# A nanobody against a barstar family protein

The surface covered by this nanobody is an aspartate-rich helix and its neighboring loops on a barstar family protein from Bacteroidota. All structures here are computed, and the binding effects are predicted from them rather than measured.

Target: MNHKTYKIKGNKIHSISDFYQEINRLFMKNENWNLGESLDALDDLLYGGYGDLFGLDKITILWKNSEESKKSLGYETTKIYYESKISQPEKYNVKKIKIDLKELQENKGKTYFEIIIEIFKSHKNIELILQ

Starting nanobody: QVQLVESGGGLVQAGGSLKVSCAASGRTVINFFMAWFRQAPGKEREFVSGIFISGRTDYADSVKGRFTISRDNTKNTVSLQMDSLKPEDTAVYYCAAAESASFYDAGPSDYDYWGQGTQVTVSS

Modelled complex:
Amino acid sequence: MNHKTYKIKGNKIHSISDFYQEINRLFMKNENWNLGESLDALDDLLYGGYGDLFGLDKITILWKNSEESKKSLGYETTKIYYESKISQPEKYNVKKIKIDLKELQENKGKTYFEIIIEIFKSHKNIELILQ
Amino acid sequence: QVQLVESGGGLVQAGGSLKVSCAASGRTVINFFMAWFRQAPGKEREFVSGIFISGRTDYADSVKGRFTISRDNTKNTVSLQMDSLKPEDTAVYYCAAAESASFYDAGPSDYDYWGQGTQVTVSS
């Protein structure tokens, strides 16, 4: 059984872009291209069909300093993320995004950090440990 | 830069089958999220099927079970096998590629490269 442990450096994550830089550092280091900075790209990576995850049966992810990351990818970051997309109706499904933003503002939605956590947890071969 | 060229469109009777293919040049299809879209007269371009970099596939509800997307990394092509065709499937079919997964916010603007399209006509 091929098993590997990865450490996310949470103290270096101050923005959504920083998060994807860390993901690329850990999982795409031997590729001649970079993973895109989107939740769908993250989800696809975790199926293990390419990158450093290729050929692994199980992985453990230690998210170091995760409380710092939780704050950096929290409510305000998530609000700005949705607002920037709503201003671009030619590029994004604004109707859906407005619903997501409203739910966030009513404390019924999830922050960007929480969405990332759900994505990790939705993959059975991944053990996520917040530290 | 990437060029996408569709082929294999044509006229087919309802209930029949057709396979459309998309040849890519410039870069390998393995590094893209590849999708098929279609546009019928007077309608907006709509998602049909996609294949992720991982090889995982996705389908619009209207075609699920009837269409199959596949990728041939050796020939640098993506194909859509269309079975049990209906007159409602009549459209111009477009191949599209995105450098990152963008299905979360799904829409044609999430794709960076487009082919010119191939006509599929399904007669009653």

Numbering is sequential along each chain, not by an antibody scheme.

## CDR3 position 104 and the neighboring loops

The first design changes Phe33 to Ile, Phe52 to Ile and Tyr104 to Arg, and is predicted to weaken binding. Each CDR loses an aromatic ring, but neither this design nor the start docks reliably, so contacts cannot explain the result.

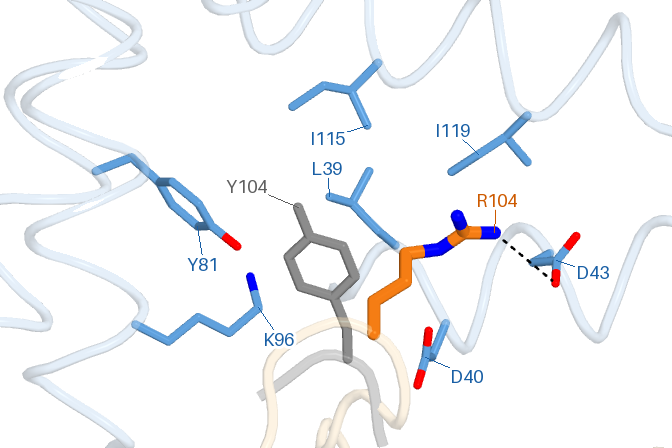
Tyr104 to Arg, with the old side chain gray, the new one orange, and target residues including Asp40, Tyr81 and Lys96 blue. Here and below, any dashes link polar atoms that lie close in one sampled model; the description keeps to bonds found in a majority of the models.

With Phe52 to Tyr, Phe103 to His and Tyr104 to Val, estimated affinity is close to that of the start, which we keep. The binding mode remains uncertain.

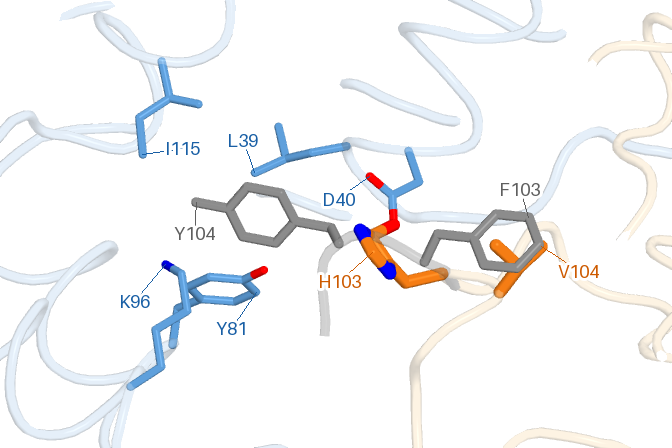
Phe103 to His and Tyr104 to Val, with target Asp40, Tyr81 and Lys96.

If we change Arg56 to Ile, Ser100 to Asn and Tyr104 to Lys, binding is expected to be poorer. Again there is no trustworthy pose, though both designs with a cation at 104 have now fared worse.

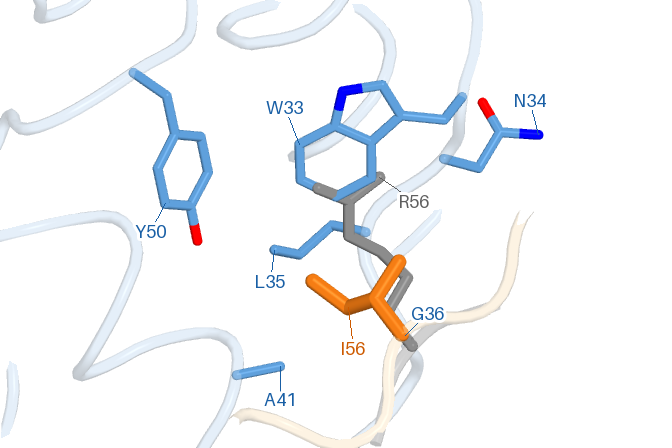
Arg56 to Ile, the old binder overlaid on the new pose, with target Trp33 and Tyr50.

Changing Phe52 to Tyr, Ser54 to Asp and Asp105 to Ser is predicted to weaken binding. A negative charge moves from CDR3 to CDR2, with no dependable contacts to interpret.

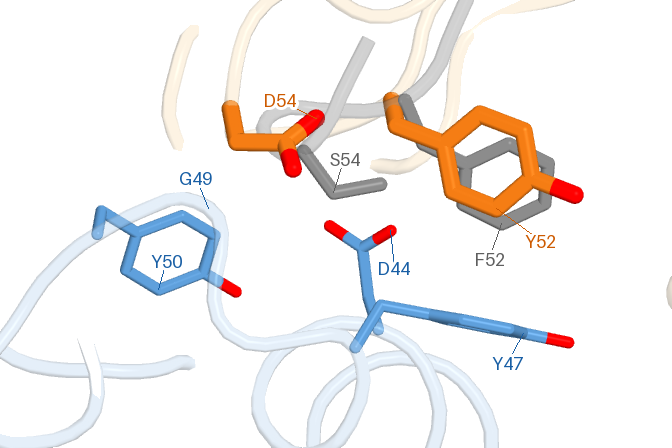
Ser54 to Asp and Phe52 to Tyr, with target Asp44, Tyr47 and Tyr50.

With Thr28 to Ser, Asn31 to Gly and Tyr104 to Asp, estimated affinity is far higher, making this the best design so far. A credible pose appears, in which Asp104 hydrogen-bonds to target Tyr81 and forms a salt bridge with target Lys85, despite the like charge of target Asp40 nearby. In CDR1, Ser28 makes no consistent contact and Gly31 only grazes target Trp33. Asp104 is the tempting explanation, and that lysine might also disfavor the earlier cations, but the three mutations are not separated.

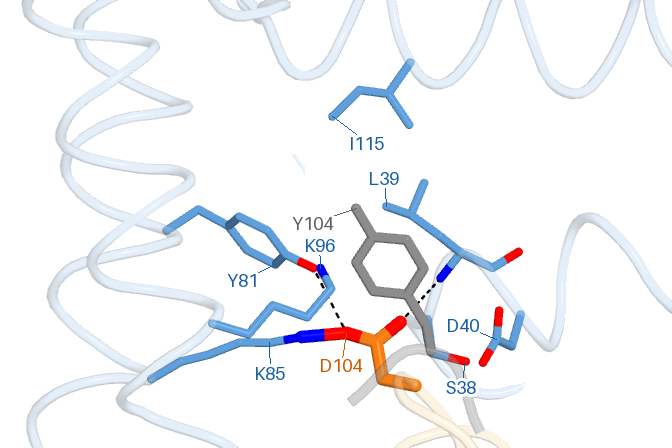
Tyr104 to Asp, with target Asp40, Tyr81 and Lys85.

## The loop leading into the acidic helix

If we now change Ile30 to Ser, Ser100 to Gly and Asp104 to Gly, predicted binding is far poorer. Ile30 had rested against target Trp33, Ser100 had hydrogen-bonded to the backbone of target Gly36, and Asp104 had paired with target Lys85. All three side chains are trimmed or removed, and the pose becomes uncertain.

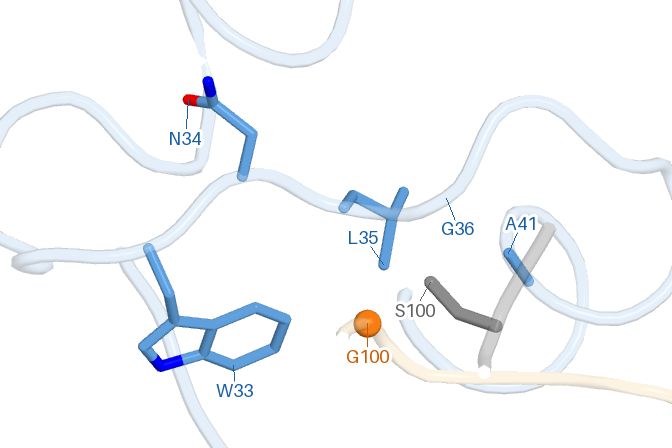
Ser100 to Gly, with target Trp33, Leu35 and Gly36.

Changing Ile30 to Glu, Ser100 to Ile and Asp105 to Glu is predicted to weaken binding greatly, and no reliable pose remains. Asp105 had only brushed the target, so the likelier costs are a charge replacing the hydrocarbon against target Trp33 and the loss of the hydroxyl facing target Gly36.

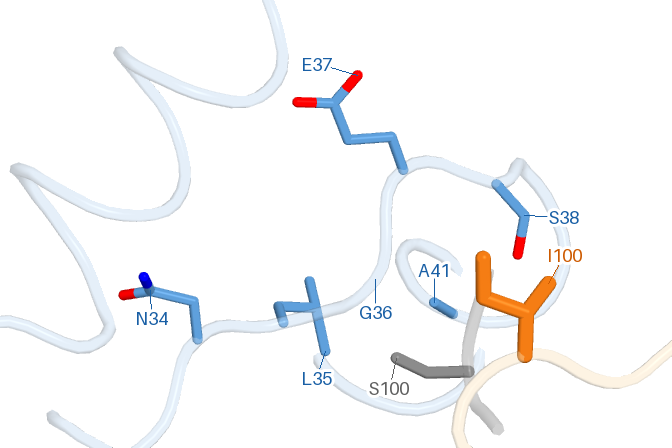
Ser100 to Ile, with target Gly36, Glu37 and Ser38.

With Ser100 to Asn, Ser102 to Arg and Asp110 to Asn, estimated affinity is close to that of the best design so far, which stays. It looks like a trade. Asn110 lies against target Lys91 and hydrogen-bonds to its backbone, and binder Ser109 bonds to the backbone of target Glu90. Meanwhile position 100 loses its hydrogen bonds, packing against target Asp44 thins, and Arg102 merely skims target Ser38.

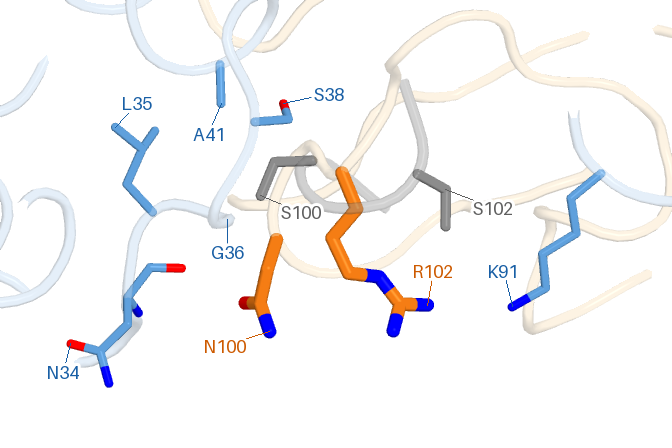
Ser100 to Asn and Ser102 to Arg, with target Gly36, Ser38 and Lys91.

If we change Phe33 to Tyr, Ala101 to Leu and Phe103 to Gly, binding is expected to be poorer. Tyr33 and Leu101 add packing against target Ala41 and Asp40, respectively, and a backbone bond to target Ser38 passes from position 103 to 101. However, binder Arg56 loses its salt bridge to target Asp44, and Ser100 its bond to target Gly36. The added bulk may unseat these polar contacts.

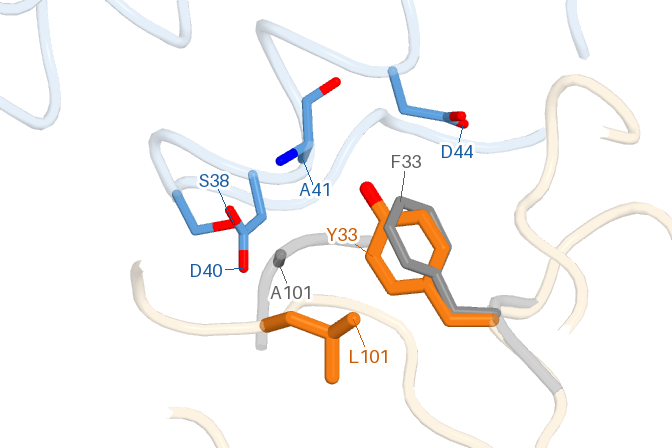
Ala101 to Leu and Phe33 to Tyr, the old binder overlaid on the new pose, with target Asp40, Ala41 and Asp44.

## Along the helix aspartates

Changing Arg56 to Glu, Ser102 to Pro and Asp105 to Asn is predicted to weaken binding sharply, leaving no dependable pose. Arg56 had paired with target Asp44 and leaned on target Tyr47, while the other two hardly touched. Charge reversal beside an acidic helix is a plausible cause, though proline could also distort CDR3.

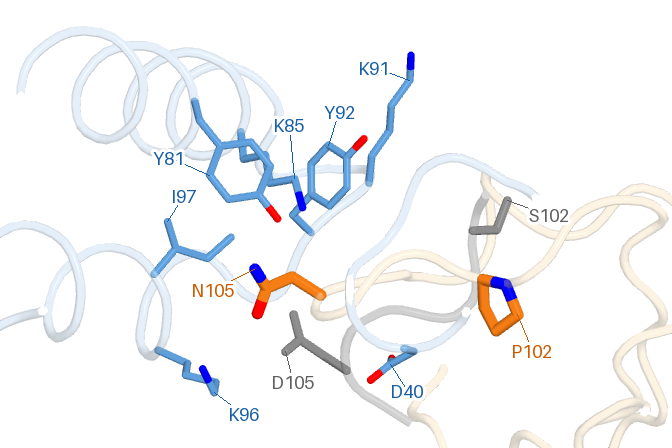
Asp105 to Asn and Ser102 to Pro, with target Asp40, Lys91 and Lys96.

With Ile53 to Ala, Ser54 to Tyr and Arg56 to Tyr, all in CDR2, estimated affinity is far lower. Ala53 no longer reaches target Trp33 and Tyr50, and target Asp44 loses both the serine's side-chain hydrogen bond and the arginine's salt bridge. The pose shifts, breaking binder Ser100's hydrogen bonds. Both tyrosines find packing partners, but apparently cannot compensate.

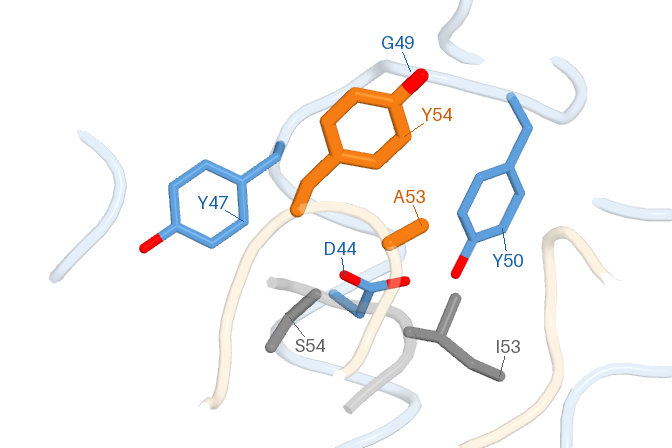
Ser54 to Tyr and Ile53 to Ala, the old binder overlaid on the new pose, with target Asp44, Tyr47 and Tyr50.

If we change Ser102 to Val, Asp104 to Glu and Asp105 to Asn, predicted binding is far poorer and the docking uncertain. Of these residues, only Asp104 had made substantial contacts, with target Tyr81 and Lys85. Glutamate keeps the charge, so its length may matter, or the other mutations may reshape the loop.

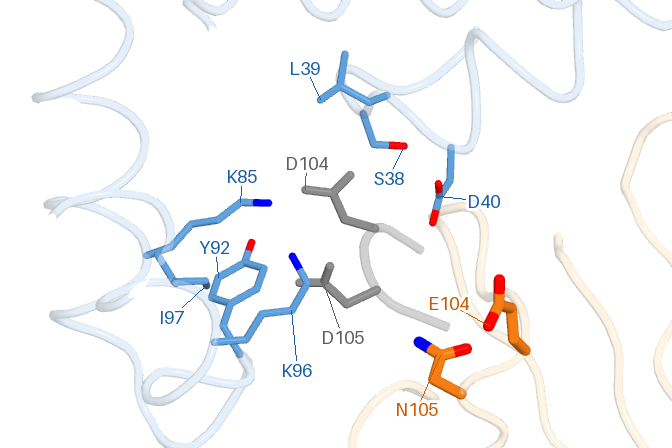
Asp104 to Glu and Asp105 to Asn, overlaid on the earlier pose, with target Asp40, Lys85 and Lys96.

## The target loop around Lys91

Changing Gly107 to Leu, Ser109 to Gly and Asp110 to Ser is predicted to strengthen binding, and this becomes the best design so far. This stretch of CDR3 had scarcely met the target. Now Leu107 packs against target Lys91 and Tyr92, Gly109 makes a backbone-to-backbone hydrogen bond with target Glu90, and Ser110 also rests on Lys91. Leucine plausibly suits the lysine's aliphatic stem and the tyrosine ring. The pose shifts too: binder Phe33 moves from target Asp44 to Ala41, and binder Ser100 loses its bond to target Gly36.

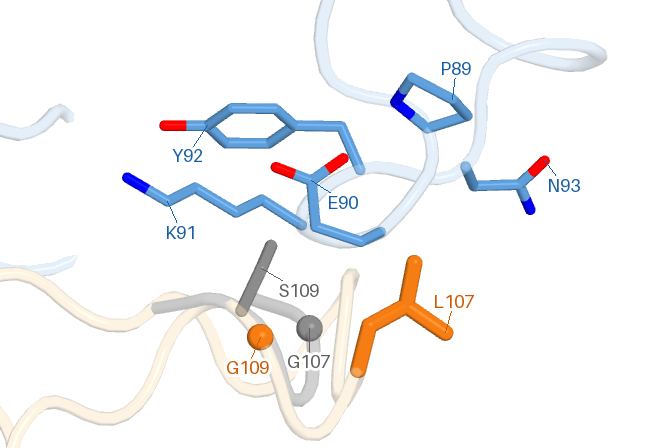
Gly107 to Leu and Ser109 to Gly, the old binder overlaid on the new pose, with target Glu90, Lys91 and Tyr92.

## CDR2 and the helix's aromatic rim

With Phe52 to Tyr, Ile53 to Pro and Phe103 to Gly, estimated affinity is higher again, and we carry all three forward. Tyr52 keeps the packing against target Asp44. Pro53 still contacts target Trp33 and Tyr50 but, lacking an amide hydrogen, gives up a backbone bond to Asp44. Gly103 keeps the backbone bond to target Asp40, which needs no ring.

The benefit may be indirect. Binder Arg56 gains a salt bridge to target Asp43 and Ala101 settles against target Ala41, although binder Phe33 and Ser54 lose some packing.

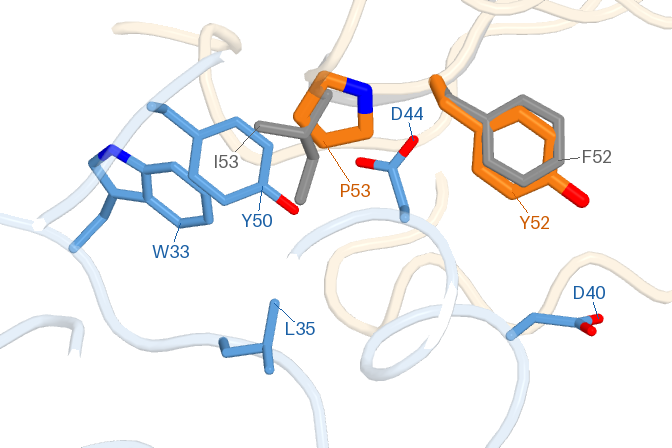
Ile53 to Pro and Phe52 to Tyr, with target Trp33, Asp44 and Tyr50.

If we change Arg56 to Asn, Ala101 to Arg and Gly103 to His, binding is expected to be poorer. The short, neutral Asn56 loses the salt bridges to target Asp43 and Asp44 and hardly reaches target Tyr47. Arg101 supplies no replacement bridge and loses the packing on target Ala41, while His103 adds contact with target Asp40. Where the positive charge sits seems to matter.

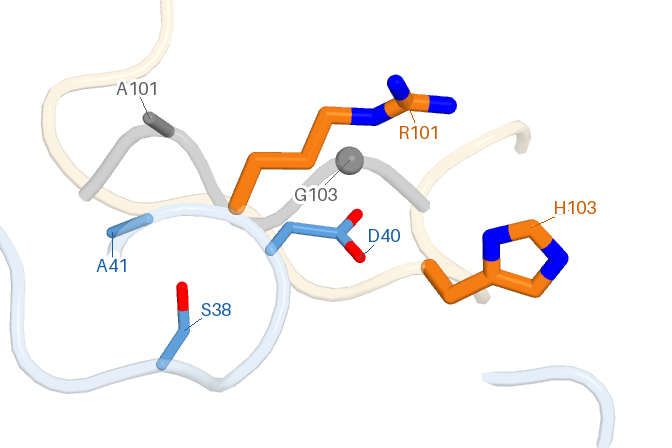
Ala101 to Arg and Gly103 to His, with target Ser38, Asp40 and Ala41.

With Pro53 to Ala, Ser54 to Phe and Asp104 to Asn, estimated affinity is far lower. Phe54 packs broadly among target Met28, Trp33, Asp44, Leu45 and Tyr50, but has no hydroxyl to offer Asp44, and binder Arg56 trades its bridge to Asp44 for one to target Asp40. Ala53 loses target Tyr50, and position 104, already marginal in this pose, loses steady contact. Once more, a ring at 54 appears not to repay the lost polar bonds.

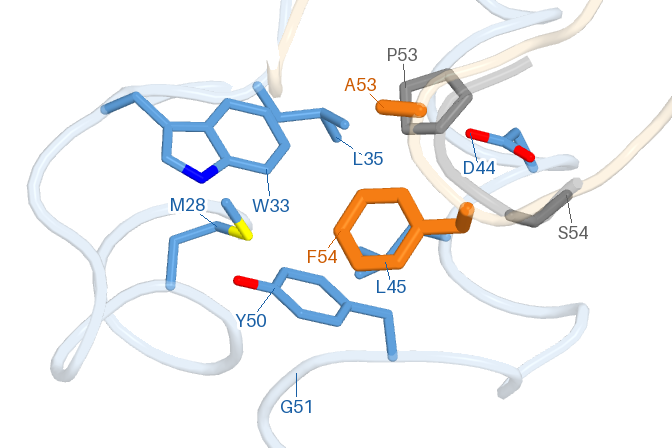
Ser54 to Phe and Pro53 to Ala, with target Met28, Trp33, Asp44 and Tyr50.

Changing Pro53 to Val, Arg56 to Ile and Gly109 to Tyr is predicted to weaken binding greatly. Isoleucine cannot pair with target Asp43 and Asp44, and tyrosine may crowd the backbone contact with target Glu90. No reliable pose emerges to confirm either explanation.

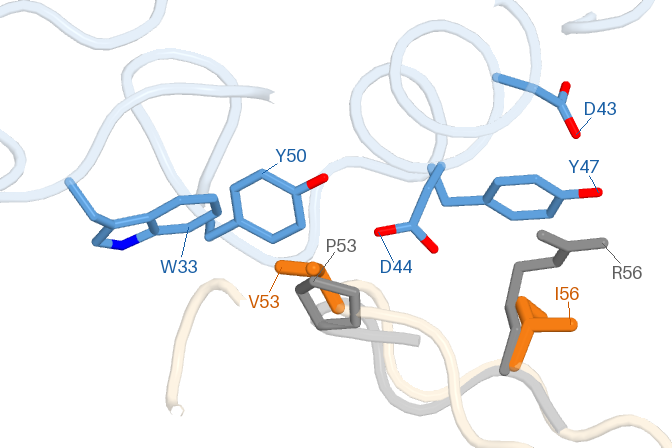
Arg56 to Ile and Pro53 to Val, overlaid on the earlier pose, with target Trp33, Asp43, Asp44 and Tyr47.

## The whole interface

The best design overall combines Ser28, Gly31, Tyr52, Pro53, Gly103, Asp104, Leu107, Gly109 and Ser110. It is predicted to bind far better than the start, through a confidently modelled interface.

Final nanobody: QVQLVESGGGLVQAGGSLKVSCAASGRSVIGFFMAWFRQAPGKEREFVSGIYPSGRTDYADSVKGRFTISRDNTKNTVSLQMDSLKPEDTAVYYCAAAESASGDDALPGSYDYWGQGTQVTVSS

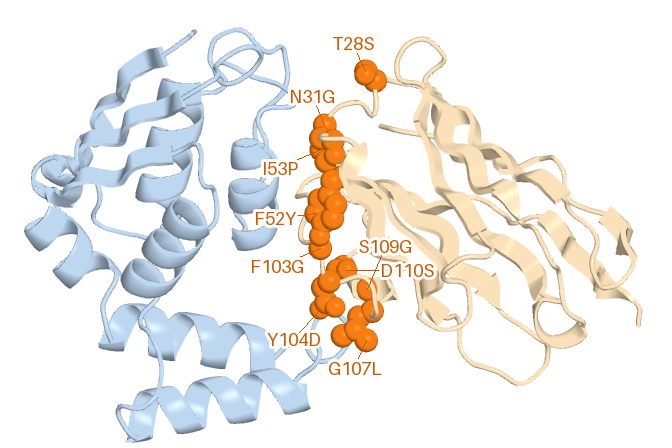
The final complex, target pale blue and binder pale orange, with side chains that differ from the start as orange spheres.

The predictions favor a binder that meets the acidic helix with well-placed polar groups: arginine at 56 for target Asp43, Asp44 and Tyr47, and a small hydroxyl at 54 for Asp44, with an aromatic at 52 alongside. They favor nonpolar residues at 30 and 53 against target Trp33, with 53 also reaching target Tyr50. In CDR3, small residues at 100, 101 and 103 suffice for backbone bonds to target Ser38 and Asp40, while leucine at 107 and small residues at 109 and 110 engage target Glu90 through Tyr92. Aspartate at 104 accompanies the large early gain, although its contacts later fade.

The things to avoid are replacing Arg56, a ring at 54, a polar residue at 30 and a cation at 104. Because the mutations come in groups, each of these preferences remains an inference.